# Design review: a minibinder for a Criblamydiaceae host attachment protein

The target is the host attachment protein from Criblamydiaceae.

Target sequence: MQKETWIVVANKEKARIFEVEKFGSLKEIHTLIHPQSGLKADELYSDNMGCTTEAFRMGQHMMEPATTYKVKEAIIFARQISKYLDAEKKTGSFTRMFLMAEPSFLGVLRNELSASVTKCVEAEVSKDLTKFTAGEIWTHMPVVN

Starting binder sequence: DEEEEEELEELLHIFNVFVGIIQLMAENGDSADNITFTPQGRRTLRRLRELMRRRRRREREQQ

Co-folded model of the target and the binder:
Amino acid sequence: MQKETWIVVANKEKARIFEVEKFGSLKEIHTLIHPQSGLKADELYSDNMGCTTEAFRMGQHMMEPATTYKVKEAIIFARQISKYLDAEKKTGSFTRMFLMAEPSFLGVLRNELSASVTKCVEAEVSKDLTKFTAGEIWTHMPVVN
Amino acid sequence: DEEEEEELEELLHIFNVFVGIIQLMAENGDSADNITFTPQGRRTLRRLRELMRRRRRREREQQ
Repeated sequence: MQKETWIVVANKEKARIFEVEKFGSLKEIHTLIHPQSGLKADELYSDNMGCTTEAFRMGQHMMEPATTYKVKEAIIFARQISKYLDAEKKTGSFTRMFLMAEPSFLGVLRNELSASVTKCVEAEVSKDLTKFTAGEIWTHMPVVN
Repeated sequence: DEEEEEELEELLHIFNVFVGIIQLMAENGDSADNITFTPQGRRTLRRLRELMRRRRRREREQQ
């Protein structure tokens, strides 16, 4: 079985997955993008404008829709990431993983990972590193070869 | 032996990549406090340290 090490770099909108190559640098092997659907929350409000009492209560429930919507969307995206990682773990694509995510998303993501994927995590980094390229990481490595 | 040297080189490479990421973070104003090793990660680090210790012992015995 291959002993592949993956590095997952994520925030609430994007996850970038890199494989550590034995004789090379990081190779970006997959990207998951969560669509920015914040604008569609306003359309959901208008879809409920028929009931007097229920629409009023739903309106009150949605008085802070941006915060609740953002938390719900983060969980949805974390589940998408977890589903991908679990499928790849089951096929033997990696045995070790480093998890790097924006602080508020790291906790959400950790809670959604399967037990088998969680057992592969060597370290967690609480920082949004999605903007860094593999080349930037490569140039900062202390020893190559 | 050769199996231990291959394991050592593998682990060194993996953690050199990780150290590179840490250094990039530091240059962008973050601290090492953002890093948490899991129980599995701590076991891997202990293995790496043991392999390095064995290499150093072999080198002393060859002198």

All structures and binding outcomes here are computed predictions, not measurements.

## Design 1: F18->L/L24->Y/T36->M/F37->H

With F18->L/L24->Y/T36->M/F37->H, the binder is predicted to bind far more weakly than the start, which remains the running best. In the starting binder's first helix, F18 lies against target F98, M100, A123 and V125, and L24 against target F132, E136, I137 and H140. On the binder's strand, T36 pairs with the backbone of target E124, and F37 touches target A123. The variant cannot be placed reliably, so its contacts cannot show which swap does the damage.

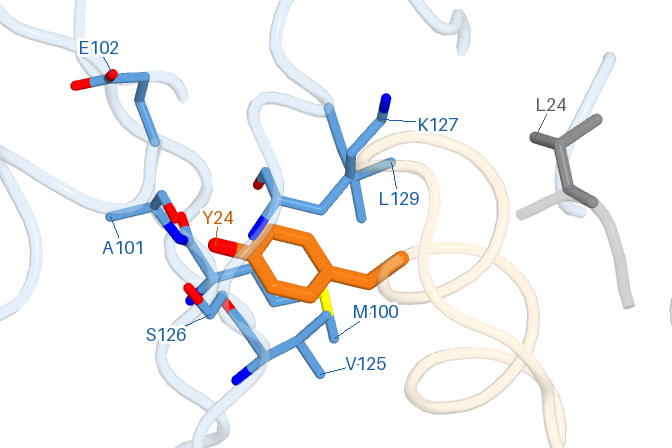
L24->Y laid onto the earlier design's pose near target V125, K127 and L129, with the old side chain gray, the new one orange and target residues blue. Each close-up shows one of several predicted models, with close polar atoms joined by dashes; the discussion ignores those that don't recur across predictions.

## Design 2: H13->I/L24->F

Predicted binding is stronger with H13->I/L24->F, and both swaps carry forward. Binder H13 hydrogen-bonds to the backbone of target E21 and G24, whereas I13 only grazes target V20. Binder F24 keeps the leucine's contacts with target F132, E136 and I137 and exchanges H140 for L129. An aromatic ring plausibly suits this largely nonpolar patch, though the gain cannot be assigned to either swap alone.

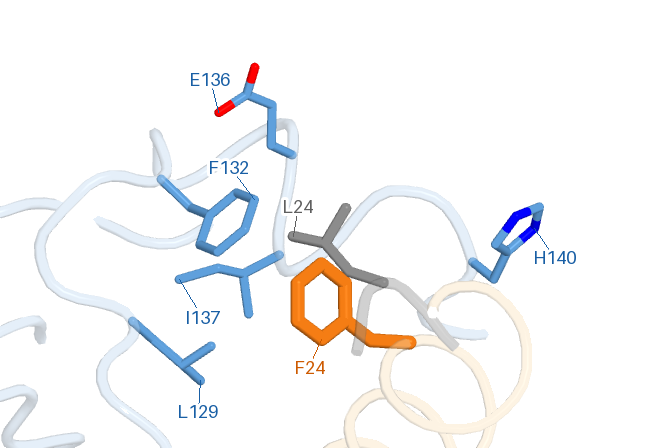
L24->F among target L129, F132, E136, I137 and H140.

## Design 3: N16->K/V17->A

The first-helix pair N16->K/V17->A is inferior to the running best by the score and is dropped. Binder K16 still meets target P142 and V144 but loses M141. Binder V17 reaches target V20, F98 and W138, while alanine reaches only V20. The smaller side chain probably leaves hydrophobic space unfilled, although the lysine may share the blame.

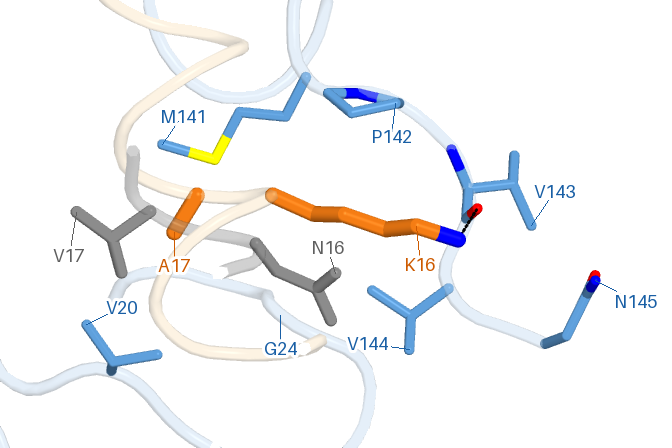
N16->K/V17->A beside target V20, M141, P142 and V144.

## Design 4: E9->A/I14->E/F18->I/T38->S

E9->A/I14->E/F18->I/T38->S is expected to give a much weaker binder and is not kept. Binder A9 loses a salt bridge to target K22. Binder E14 gains one to target R96, but puts a negative charge beside target E122 and the nonpolar F98, a likely cost. Binder I18 retains target F98 while losing E122 and A123. In the binder's loop, S38 preserves the hydrogen bonds to target V121 and E122 but, lacking threonine's methyl group, no longer packs against them.

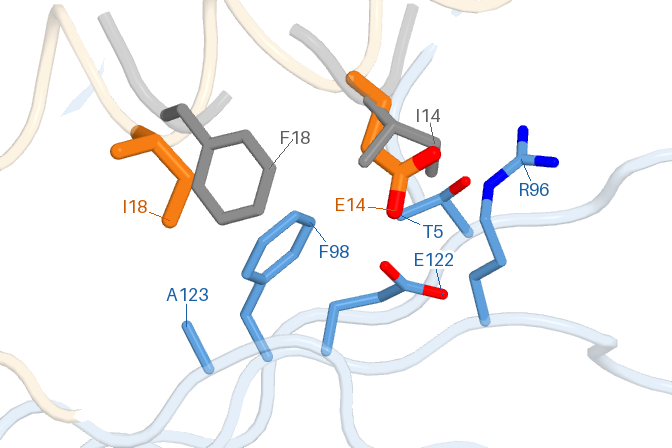
I14->E/F18->I with target R96, F98, E122 and A123.

## Design 5: V17->L/E27->N/T36->R/T44->K

Together, V17->L/E27->N/T36->R/T44->K are predicted to be harmful, so design 2 stands. Binder L17 keeps target W138 and reaches I7, but leaves V20 and F98. Binder N27 loses the glutamate's hydrogen bond to target H140. Binder R36 and K44 form salt bridges with target E124 and E122, yet also approach target R110 and R96, respectively. On a surface of such mixed charge, repulsion may offset the added attraction.

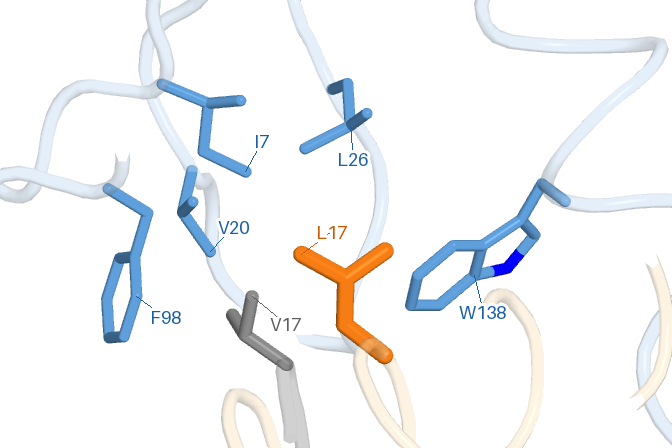
V17->L among target I7, V20, L26, F98 and W138.

## Design 6: E6->G/L12->Y/F24->I/T38->V

Predicted binding is far weaker with E6->G/L12->Y/F24->I/T38->V, and the set is discarded. No dependable bound arrangement emerges, so any explanation rests on the old contacts. Valine at binder position 38 lacks the hydroxyl that bonds to the backbone of target V121 and E122, and I24 removes the ring that lies against target L129 and F132. Binder E6 and L12 make little contact, though glycine could loosen the helix.

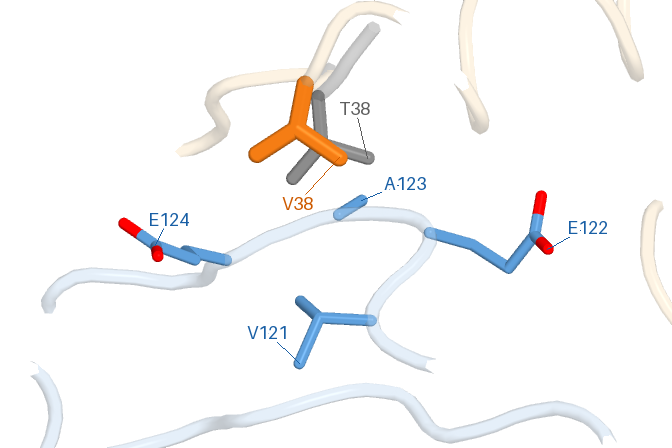
T38->V next to target V121, E122, A123 and E124.

## Design 7: V17->F/E27->K

The V17->F/E27->K design is predicted to bind more weakly, leaving the running best in place. Binder F17 spreads across target I7, L26, M100, W138 and M141, but gives up valine's contacts with V20 and F98. Binder K27 merely brushes target H140, where glutamate makes a hydrogen bond. Either the extra bulk or the lost bond could be responsible; touching more residues does not guarantee a better fit.

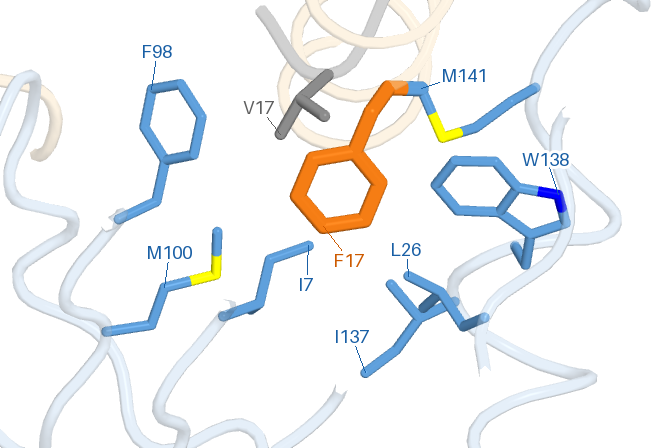
V17->F surrounded by target I7, L26, M100, W138 and M141.

## Design 8: E10->R/N34->V

E10->R/N34->V is predicted to be harmless but brings no clear gain, so design 2 remains the running best. Binder R10 loses the salt bridge to target R96 and sits near the like charge of target K3. In the binder's loop, V34 keeps asparagine's packing and backbone hydrogen bond with target S126. This suggests that the salt bridge is dispensable and that position 34 works mainly through its backbone, unless the two swaps cancel out.

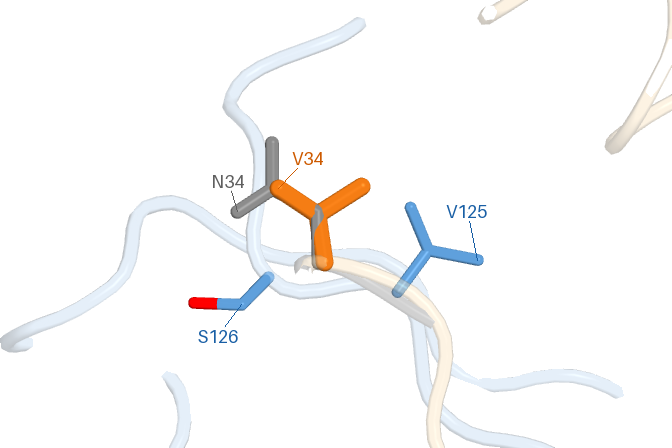
N34->V alongside target V125 and S126.

## Design 9: E6->D/G20->I/N34->Q/T44->K

By the score, E6->D/G20->I/N34->Q/T44->K is inferior, and none of it carries forward. Binder position 6 stays clear of the target. Binder I20 meets target W138 and M141, where glycine has no lasting contact, and Q34 adds a hydrogen bond to target S126. On the binder's second helix, K44 replaces hydrogen bonds to target R96 and E122 with a salt bridge to E122. Meanwhile binder I14 loses target F98 and E122, so the added bulk may be shifting the first helix.

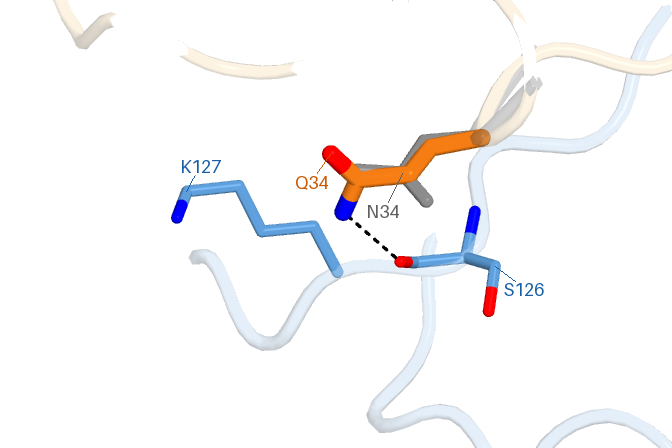
N34->Q beside target S126 and K127.

## Design 10: I14->V/F37->I

With I14->V/F37->I, the binder is predicted to bind more tightly and becomes the running best. Binder V14 keeps target F98 and E122 while shedding T5 and R96. Binder I37, like the phenylalanine before it, only skims target E122 and A123. Nearby, binder V17 gains target I7. Smaller nonpolar side chains may let the helix settle better, but the contacts do not clearly explain the gain.

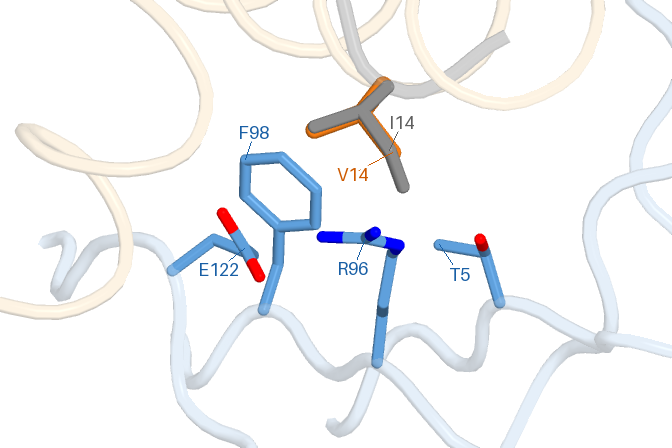
I14->V with target T5, R96, F98 and E122.

## Design 11: G20->F/T38->A/Q40->N/G41->Y

G20->F/T38->A/Q40->N/G41->Y is far inferior to design 10 by the score and is set aside. Three lightly engaged binder positions gain contacts: F20 with target I137, H140 and M141, and both N40 and Y41 with target E122. Binder A38 keeps its backbone bond to target E122 but loses threonine's side-chain hydrogen bonds to the V121 and E122 backbone. That loss, or crowding where rings replace glycines, may outweigh the additions.

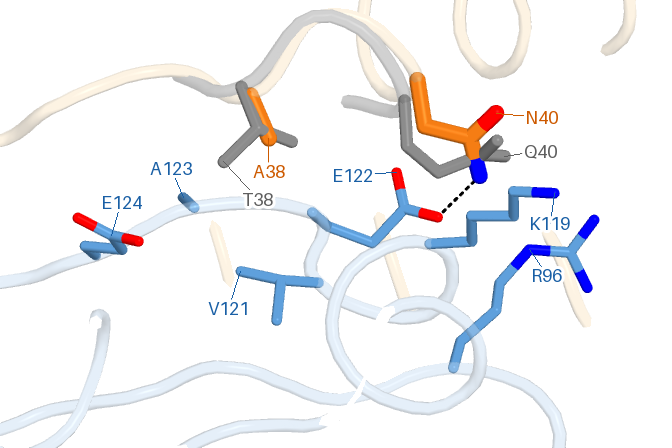
T38->A/Q40->N near target K119, V121, E122 and A123.

## Design 12: E10->R/Q23->E/I37->R/T38->N

The design carrying E10->R/Q23->E/I37->R/T38->N is expected to be a far weaker binder and is dropped. Its placement on the target is too uncertain to read. Since E10->R is tolerated in design 8, suspicion falls more on the other swaps. Binder E23 adds charge where glutamine rests on target H140, R37 replaces a nonpolar strand residue, and N38 may not reproduce threonine's hydrogen-bond geometry at target V121 and E122.

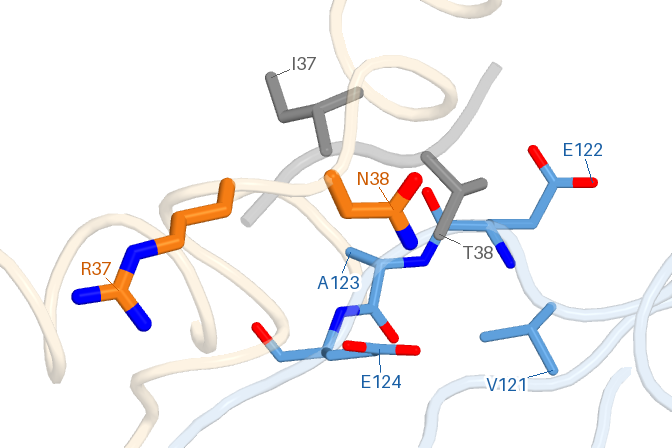
I37->R/T38->N laid onto the earlier design's pose beside target V121, E122, A123 and E124.

## Design 13: I13->H/V17->F

I13->H/V17->F is predicted to be very harmful, and design 10 stays the running best. Binder position 13 moves from target V20 to G24. Binder F17 meets target L26, I137 and M141, abandoning valine's contacts with I7, V20 and F98. Neither position now covers target V20, and binder V14, N16 and F18 also lose contacts. As in design 7, the ring may be too large for the helix to seat well, though neither design tests it alone.

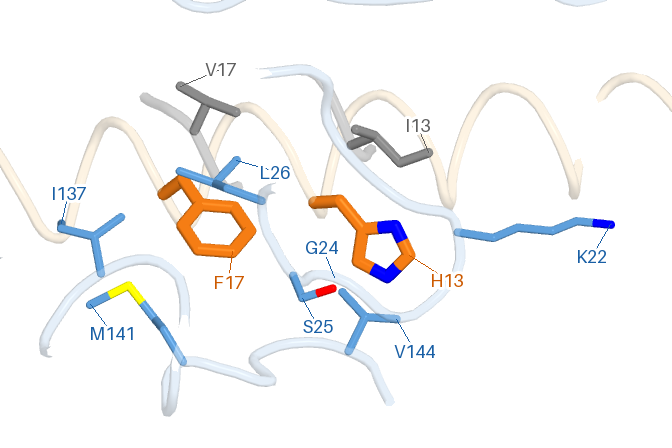
I13->H/V17->F with target G24, L26, I137 and M141.

## Design 14: E9->D/L12->Y/I13->L/I37->N

Predicted binding is much weaker after E9->D/L12->Y/I13->L/I37->N, so these swaps are left behind. In the running best, binder I13 rests on target V20, L12 and I37 make only glancing contact, and E9 makes none that persists. The variant has no trustworthy bound structure, and these sparse contacts do not explain so large a drop. One possibility is that polar N37 disturbs the binder's own packing.

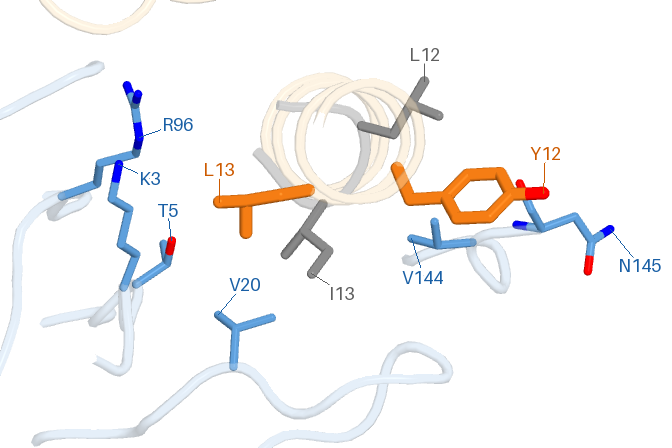
L12->Y/I13->L laid onto the earlier design's pose near target V20, V144 and N145.

## Design 15: F18->M/D30->E/A32->L/N34->K

F18->M/D30->E/A32->L/N34->K is superior by the score, and all four swaps enter the running best. Binder M18 keeps target F98 and E122 but releases A123. In the binder's loop, E30 preserves the salt bridge to target K127, and position 32 still has no stable target contact. Binder K34 retains the backbone bond to target S126, despite the like charge of target K127 nearby. Elsewhere, binder F15 gains target V144 and binder T38 gains target E124. Flexible methionine or the longer glutamate may ease the fit, but no swap is isolated.

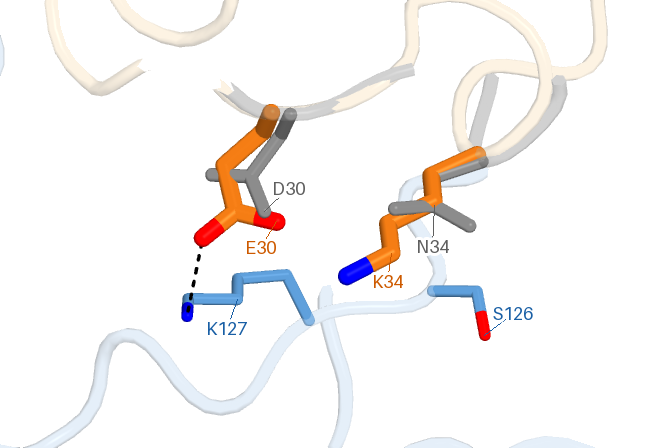
D30->E/N34->K next to target S126 and K127.

## Design 16: F24->Y/M25->Y

With F24->Y/M25->Y, the binder is predicted to bind far more weakly, and neither swap is kept. Binder Y24 leaves target L129, F132 and I137 for H140. Binder Y25 keeps methionine's contacts with target V125 and K127, while binder E30 stops packing against that lysine. The hydroxyl of Y24 may be unwelcome in the nonpolar patch, which would also fit design 1, although the bulk of Y25 could contribute.

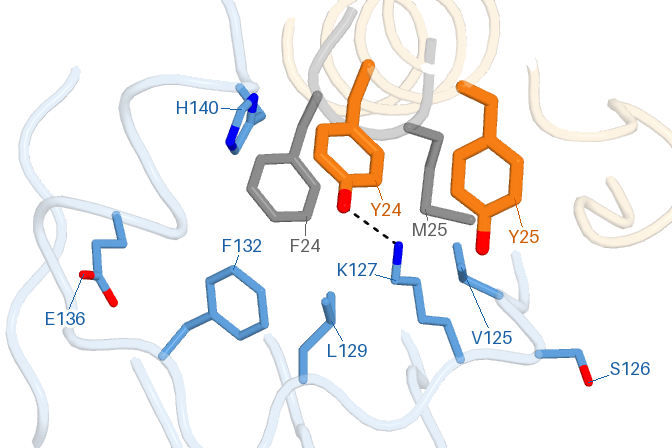
F24->Y/M25->Y among target V125, K127, L129, F132 and H140.

## The final design

Design 15 is the best overall and is predicted to bind far more tightly than the start, with a confidently modelled interface. It carries H13->I/I14->V/F18->M/L24->F/D30->E/A32->L/N34->K/F37->I.

Final binder sequence: DEEEEEELEELLIVFNVMVGIIQFMAENGESLDKITITPQGRRTLRRLRELMRRRRRREREQQ

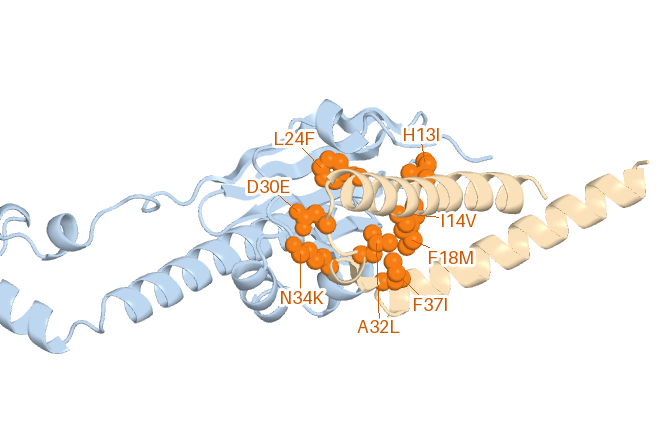
The whole final complex, with the target pale blue, the binder pale orange and side chains that differ from the start as orange spheres.

## What this target wants from a binder

The predictions favor a nonpolar helix face with closely matched side-chain sizes. Binder I13 covers target V20, binder V14 and M18 meet target F98, and binder V17 fits among target V20, F98 and W138. Further along, binder I21 lies on target F98, M100, V125 and W138, and binder F24 on target L129, F132 and I137. Binder M25 covers target V125 and K127.

Beside the helix, the predictions favor backbone pairing of binder positions 34, 36 and 38 with target S126, E124 and E122. Position 34 accepts varied side chains, whereas 38 appears to need threonine, which supplies both a hydroxyl and a methyl group. The best designs also keep acidic residues at binder positions 27 and 30, facing target H140 and K127, and binder T44 bonded to target E122.

Every design changes several residues, so the cautions are inferences. In the binder, the predictions disfavor replacing T38, shrinking or enlarging V17, bulky residues at 20, tyrosine at 12 or 24, polar residues at 37 and lysine at 44. Extra contacts and new salt bridges are not enough to improve predicted binding when they come at the expense of this helix packing and these hydrogen bonds.